Biochemist: The target is a DUF1871 family protein from Thermaceae: MQDLAAQVQTYLQIYDPLGLGELAPPEQLYGPVVAEIVEQLALVRSAEEAAQAIHRVLYLAYGNQAGSVRNYAELGRDLFRLFQQDA

The starting design is a 70-residue minibinder: SEEYERIPRLIKRARAYIAGELVLEPEEQNQSIEDVKDAIRFALSEGDTELSDELAPILVAVIMAVARAQ

Here is the predicted structure of the unmutated complex.
Amino acid sequence: MQDLAAQVQTYLQIYDPLGLGELAPPEQLYGPVVAEIVEQLALVRSAEEAAQAIHRVLYLAYGNQAGSVRNYAELGRDLFRLFQQDA
Amino acid sequence: SEEYERIPRLIKRARAYIAGELVLEPEEQNQSIEDVKDAIRFALSEGDTELSDELAPILVAVIMAVARAQ
Repeated sequence: MQDLAAQVQTYLQIYDPLGLGELAPPEQLYGPVVAEIVEQLALVRSAEEAAQAIHRVLYLAYGNQAGSVRNYAELGRDLFRLFQQDA
Repeated sequence: SEEYERIPRLIKRARAYIAGELVLEPEEQNQSIEDVKDAIRFALSEGDTELSDELAPILVAVIMAVARAQ
């Protein structure tokens, strides 16, 4: 079994979609939401749905700091691909 | 400096808001986020990693508190 939670967390910290990684340790920003993002990503059927799910989870946790869903396209594509490989 | 005098008050206010002891209007909530960000930027510009490390969890907590209030 691959550790999808660790891989999701790594992608979130690298992409830093909140844009706050220089102000706060990225693991403090993303660690708390990894489990929910993993659960949502198991349900998506496209890269676009993945981007929307990631954005929604971050918006619920961090409000307007999540920014525009448009900024999640590349992250969503990469994580969707990751979950396809583990199917 | 003036920033070093203001930061303790900022921390106290932010913690009171996080704890639900202080009620803020939405614009004040957003300003609190920006004030903590600015304090971290100031601490980093001074090389004061002890202060920036103290402020980082406060920033996260304030952002989460504001998100709940929306």

Where do they meet?

Structural biologist: Every structure and binding outcome here is a computed prediction, with no measurement behind it. The binder's second and third helices cover two neighbouring patches. At a target loop, binder Lys37, Ile40, Arg41 and Leu59 surround target Leu23, while binder Ala56 meets target Ala24. Nearby, binder Ile63, Met64 and Ala67 lie against target Tyr62. Target Gln65 touches binder Ile63 and forms a hydrogen bond with binder Lys37.

Biochemist: Binder Ala56 rests on target Ala24, and binder Val60 grazes target Ala24, Gln28, Leu29 and Tyr62. Would you expect A56S+V60F to loosen the binder's hold?

Structural biologist: Yes, the predicted hold is far looser, with no reliable placement on the target. A polar serine or a bulky ring may fit poorly on this face of the third helix.

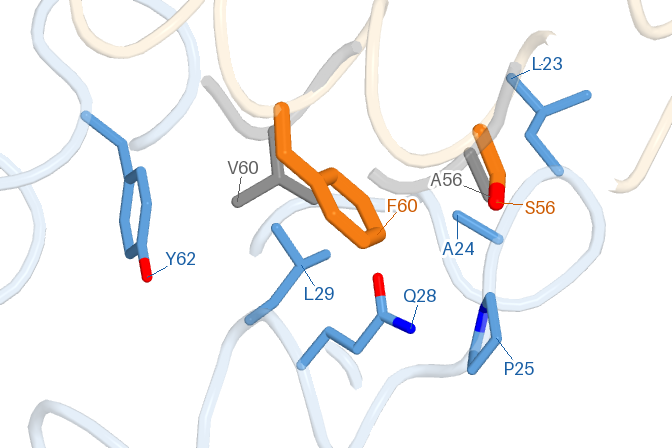
V60F and A56S near target Ala24, Gln28, Leu29 and Tyr62, with old side chains gray, new ones orange and target residues blue. Dashes in these pictures mark polar contacts in a single prediction; a bond that most other predictions lack is treated as absent in the text.

Biochemist: K37R+I40V+R41L+A67L changes three residues around target Leu23, including the partner of target Gln65, plus an alanine on target Tyr62. Does it weaken or strengthen the association?

Structural biologist: It weakens it greatly in the prediction, leaving the complex uncertain. Both patches are altered, so no single mutation can take the blame.

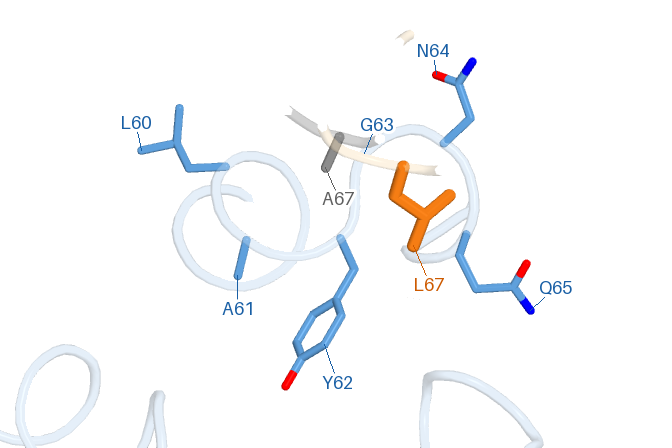
A67L beside target Ala61, Tyr62 and Gly63.

Biochemist: Would N30E+T49E+P57A+I63V help or hurt? Binder Asn30 and Thr49 have no steady contact, binder Pro57 brushes target Gln28, and binder Ile63 meets target Tyr62 and Gln65.

Structural biologist: It hurts the modelled interaction. Binder Glu30 only just reaches target Asn64, and binder Val63 keeps target Tyr62 but loses Gln65. That loss may contribute in this particular combination.

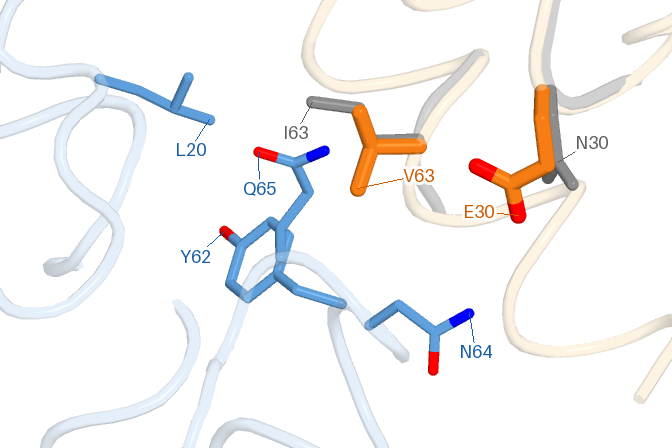
I63V and N30E with target Tyr62, Asn64 and Gln65.

Biochemist: K37Q+A56G replaces the lysine on target Leu23 and Gln65 and the alanine on target Ala24. Does the hold loosen?

Structural biologist: Yes, the computed hold loosens sharply, and no convincing arrangement emerges. Glutamine lacks lysine's charge and reach, while glycine removes a packing methyl group and tends to destabilize helices. Either could matter.

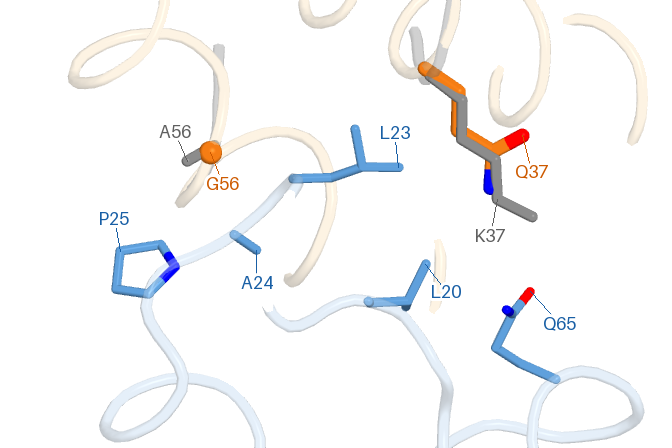
K37Q and A56G with target Leu23, Ala24 and Gln65.

Biochemist: Does A56F+P57L+L59K+A67I weaken or strengthen the association? The original residues touch target Ala24, Gln28 (lightly), Leu23 and Tyr62, respectively.

Structural biologist: The predicted association is much weaker, without a dependable binding geometry. Enlarging both alanines may crowd the interface, and lysine puts a charge where leucine offers nonpolar packing.

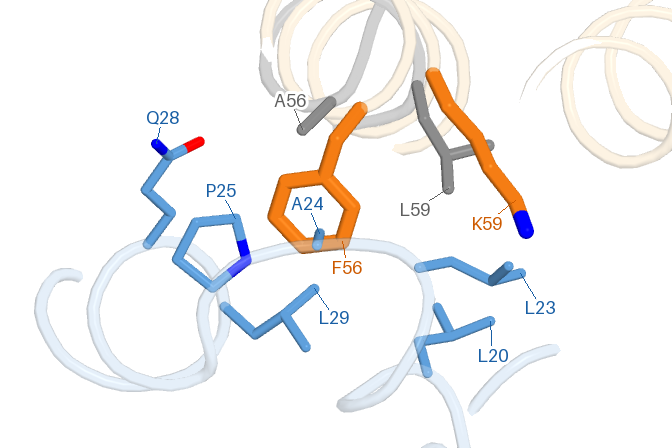
A56F and L59K laid onto the parent's pose, near target Leu23 and Ala24.

Biochemist: Binder Ile33 skims target Gln65, and binder Ala67 sits on target Tyr62. Would I33V+A67G help or hurt?

Structural biologist: It is predicted to hurt. Binder Val33 has no steady contact, and Gly67 only brushes the target from Leu60 to Gly63. Binder Gln70 gains a hydrogen bond to the backbone of target Asn64, apparently too little to repay the lost packing.

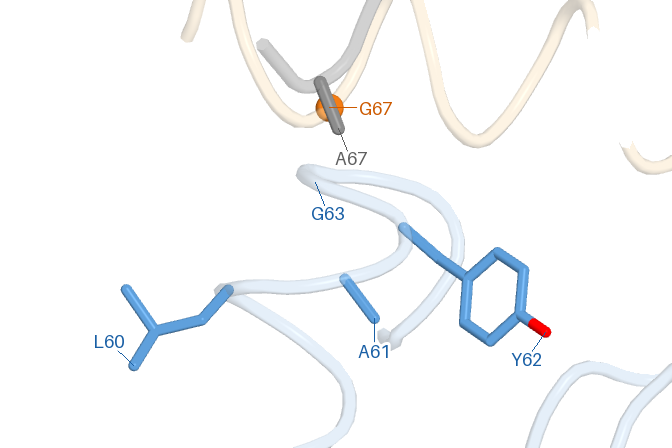
A67G beside target Leu60, Ala61, Tyr62 and Gly63.

Biochemist: Would you expect L44R+L59F to loosen the hold? Binder Leu44 lightly touches target Glu22 and Leu23, and binder Leu59 lies against that same leucine.

Structural biologist: Yes, it loosens greatly in the model, and the binder's position becomes uncertain. Phenylalanine is still hydrophobic, but its rigid ring may be the wrong shape beside target Leu23. The arginine's effect cannot be separated out.

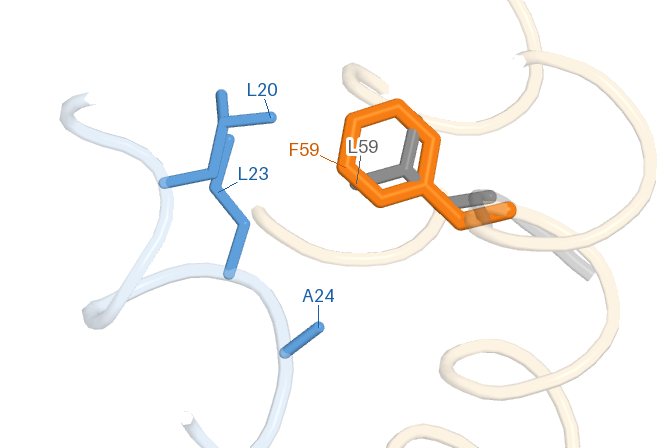
L59F with target Leu20, Leu23 and Ala24.

Biochemist: I63L+Q70Y replaces the isoleucine on target Tyr62 and Gln65 and the terminal glutamine, which grazes target Tyr59, Gly63 and Asn64. Is the association weaker or stronger?

Structural biologist: Neither, as it is predicted to be about the same, so the parent sequence stays. Binder Leu63 keeps both partners, while Tyr70 finds no steady one. Binder Val60 gains packing against target Gln28 as binder Leu59 loses its packing against target Leu23, perhaps an even trade.

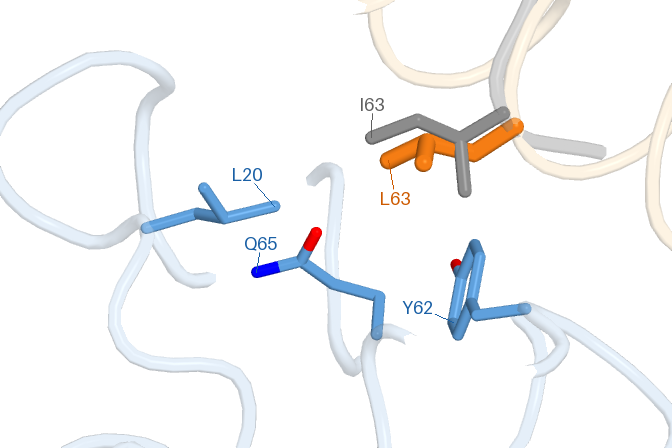
I63L with target Leu20, Tyr62 and Gln65.

Biochemist: Would Y4R+L44K+I63V+M64P help or hurt? In the binder, Tyr4 is off the interface, Leu44 brushes the target loop, and Ile63 and Met64 share target Tyr62, with the isoleucine also on target Gln65.

Structural biologist: It hurts the computed interaction. The new residues keep those contacts, and binder Val60 settles against target Gln28, so the contacts do not explain the decline.

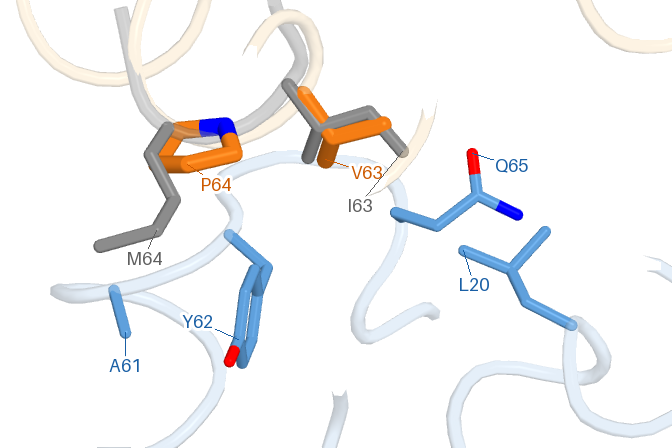
I63V and M64P near target Ala61, Tyr62 and Gln65.

Biochemist: R41L+A67S changes the arginine on target Leu23 and the alanine on target Tyr62. Should the hold loosen?

Structural biologist: Yes, the predicted hold is much looser, with no trustworthy docking. Arginine can pack through its long carbon stem while its charged tip stays in water, which leucine cannot imitate. The serine may also be too polar for its place.

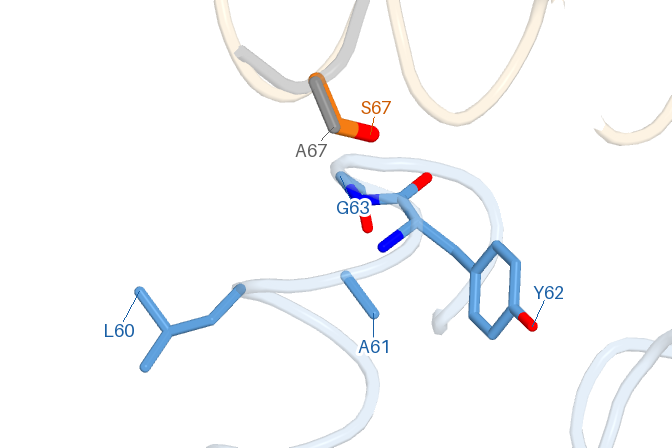
A67S laid onto the parent's pose, beside target Ala61, Tyr62 and Gly63.

Biochemist: Does R41I+I63W weaken or strengthen the association? It replaces the same arginine on target Leu23 and the isoleucine on target Tyr62 and Gln65.

Structural biologist: It severely weakens the modelled association, and the binder has no clear placement. Tryptophan may be too large for a spot that accommodates isoleucine or leucine, though losing the arginine could be enough.

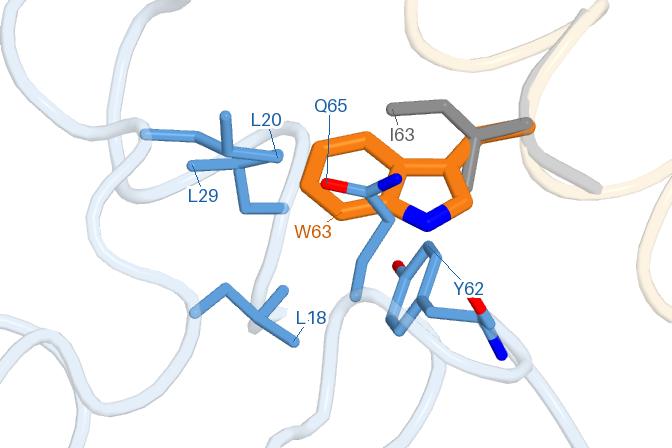
I63W laid onto the parent's pose, among target Leu20, Leu29, Tyr62 and Gln65.

Biochemist: Binder Ile40 and Arg41 both press against target Leu23. Would I40L+R41H help or hurt?

Structural biologist: It hurts badly in the prediction, which gives no reliable complex. Leucine moves a branch point and histidine replaces a flexible chain with a ring, suggesting that shape matters around target Leu23.

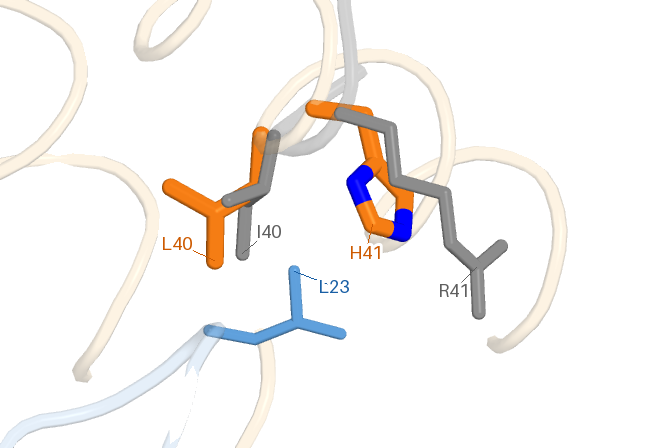
I40L and R41H beside target Leu23.

Biochemist: Neither Tyr17 in the binder's first helix nor Asp53 in its third steadily touches the target. Would you expect Y17F+D53E to loosen the hold?

Structural biologist: No, it tightens the predicted hold, and this design becomes the parent sequence. Neither new residue makes a steady target contact, so the interface offers no explanation. An effect on the binder's own fold is possible, since glutamate generally suits helices better than aspartate.

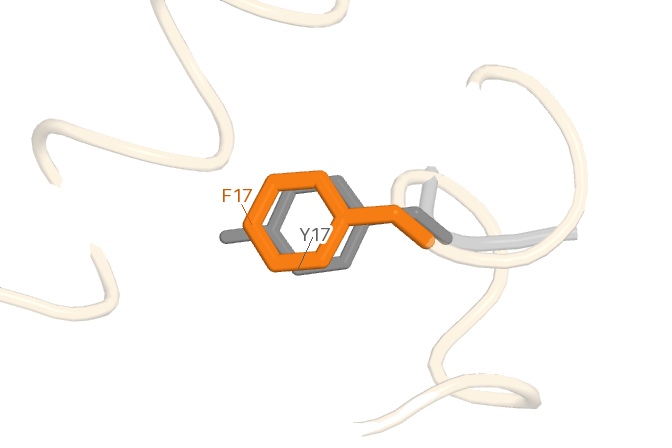
Y17F, with no target residue close enough to be drawn.

Biochemist: On that parent sequence, does I40F+R41V+A56V+A67T weaken or strengthen the association? The first two positions meet target Leu23, and the alanines meet target Ala24 and Tyr62.

Structural biologist: The computed association is far weaker, its geometry unresolved. Valine and threonine branch close to the backbone, which helices tend to dislike, and the added bulk at three positions may hold the surfaces apart.

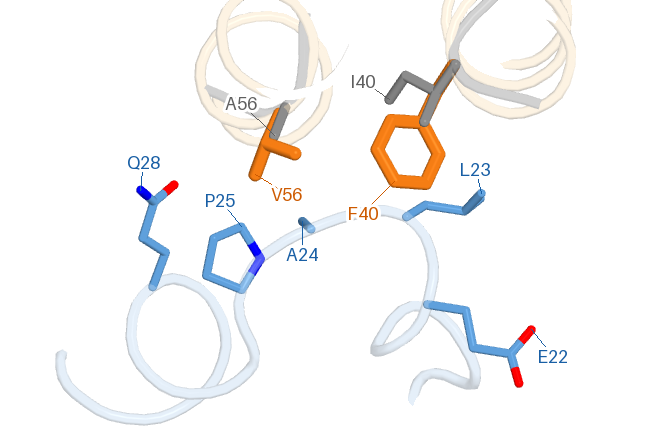
A56V and I40F laid onto the parent's pose, near target Leu23, Ala24 and Pro25.

Biochemist: Would E34D+A56L+L59V+I63M help or hurt? Binder Glu34 has no steady partner, but the others contact target Ala24, Leu23, and Tyr62 with Gln65, respectively.

Structural biologist: It is expected to hurt greatly, and no credible bound arrangement appears. Enlarging binder Ala56 while shortening Leu59 may spoil the fit to the target loop, though neither mutation is isolated.

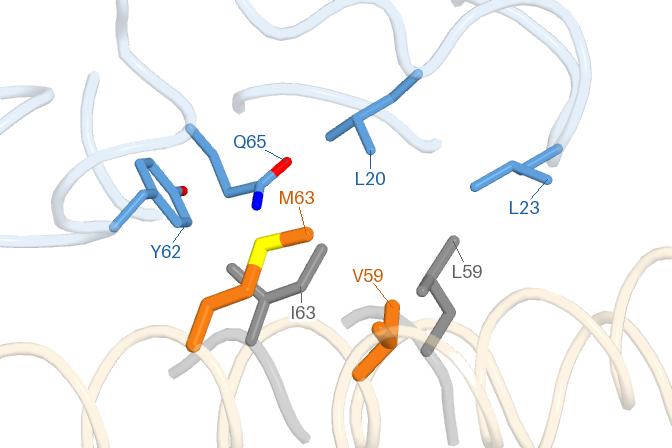
I63M and L59V with target Leu23, Tyr62 and Gln65.

Biochemist: Would N30E+L44K+P57A+M64P loosen the hold? In the binder, Asn30 has no steady contact, Leu44 grazes target Glu22 and Leu23, Pro57 grazes target Gln28, and Met64 rests on target Tyr62.

Structural biologist: No, the modelled hold tightens, and all four mutations join the parent sequence. Binder Glu30 forms a hydrogen bond with target Asn64. Binder Lys44 and Pro64 keep their predecessors' contacts, while Ala57 has no steady one. Elsewhere, binder Lys37 adds packing against target Leu20, and binder Val60 against target Gln28.

Glutamate's longer reach may allow the new bond, and moving a proline along the third helix may adjust how it lies. Yet each mutation also occurs in an earlier design that fares worse, so the benefit seems to depend on the surrounding sequence.

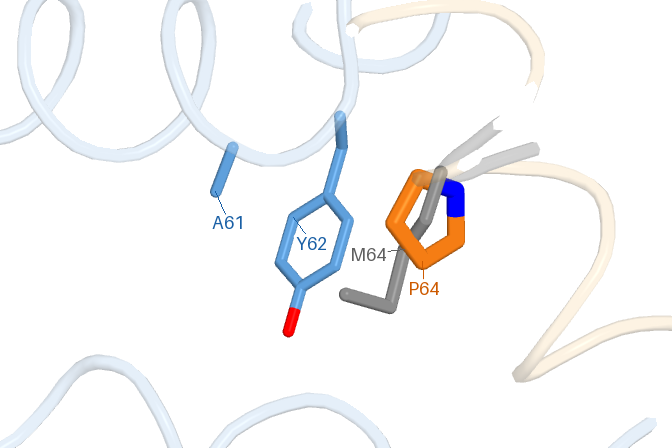
M64P beside target Ala61 and Tyr62.

Biochemist: Does R41F+K44R+L59I+V60T weaken or strengthen the association? Binder Arg41 and Leu59 flank target Leu23, binder Lys44 brushes that loop, and binder Val60 now leans on target Gln28.

Structural biologist: It weakens the predicted association drastically, leaving no dependable contacts to inspect. Reshaping the surface around target Leu23 is a plausible cause, and threonine also puts a hydroxyl where valine has a methyl.

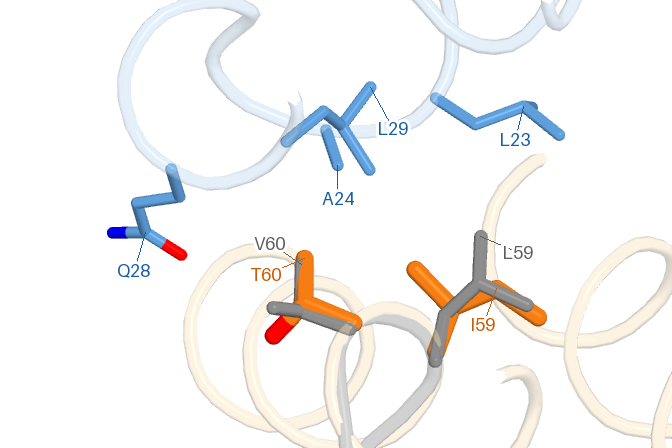
V60T and L59I with target Leu23, Ala24, Gln28 and Leu29.

Biochemist: Binder Tyr4 and Ala57 have no steady target contacts. Would Y4R+A57S help or hurt?

Structural biologist: It hurts in the model. The replacements have no steady contacts either, so the cause is unclear. Both designs containing Y4R fare worse, hinting that the tyrosine supports the binder's fold, but serine also favors helices less than alanine does.

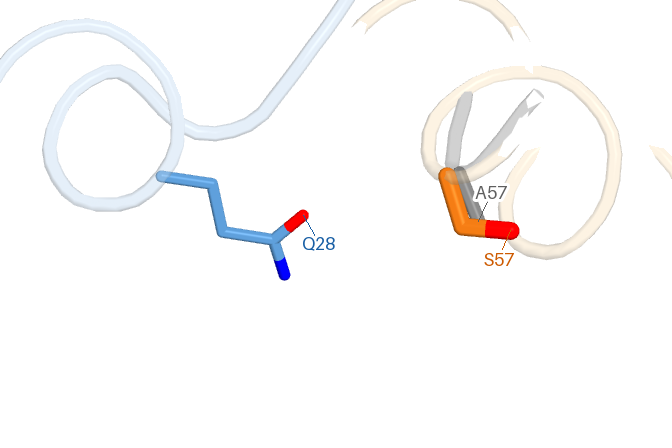
A57S with target Gln28.

Biochemist: L22E+I63V changes a binder loop leucine with no steady target contact and the isoleucine on target Tyr62 and Gln65. Would you expect a looser hold?

Structural biologist: No, the predicted hold tightens, and both mutations are kept. Binder Val63 retains both partners, and binder Glu22 stays off the interface, so the contacts do not account for the gain. Because I63V also appears in two poorer designs, valine cannot be credited alone.

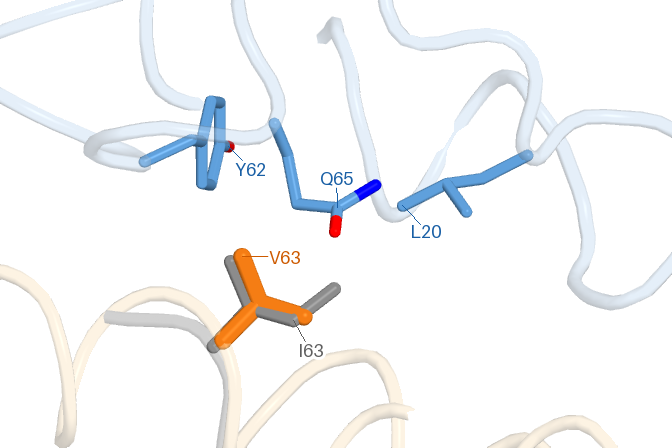
I63V with target Leu20, Tyr62 and Gln65.

Biochemist: Which design is best overall?

Structural biologist: The one carrying Y17F+L22E+N30E+L44K+D53E+P57A+I63V+M64P. It is predicted to bind far better than the starting design, and its interface is modelled with confidence: SEEYERIPRLIKRARAFIAGEEVLEPEEQEQSIEDVKDAIRFAKSEGDTELSEELAAILVAVVPAVARAQ

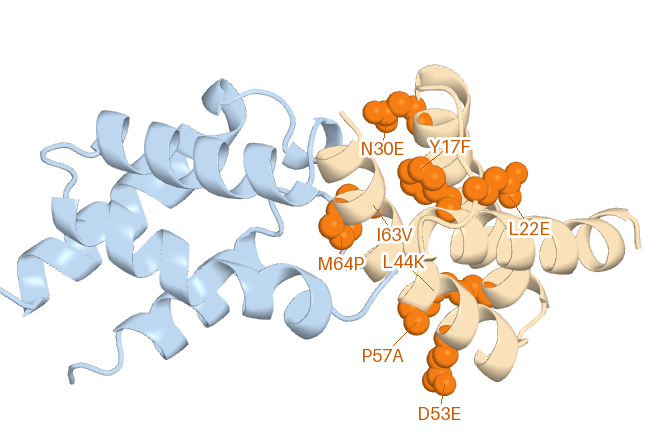
The whole final complex, with the target pale blue, the binder pale orange and side chains that differ from the start as orange spheres.

Biochemist: So what does this target want from a binder?

Structural biologist: The predictions favor a close fit around target Leu23, built from the long stems of binder Lys37 and Arg41 and the aliphatic Ile40 and Leu59. The lysine also packs against target Leu20 and donates a hydrogen bond to target Gln65. Next door, they favor the small binder Ala56 against target Ala24. Every design altering any of these five fares far worse, although always with other mutations present.

Against target Tyr62, they favor a modest aliphatic side chain at binder position 63, whether valine, isoleucine or leucine, with proline or methionine at 64 and alanine at 67. Binder Val60 on target Gln28 and binder Glu30 bonded to target Asn64 complete the interface. Positions outside it also deserve attention, since one predicted gain involves no contact residue at all.

The predictions argue against aromatic bulk at binder positions 40, 41, 56, 59, 60 and 63, against a charge at 59, and against enlarging, shrinking or adding polarity to either contact alanine.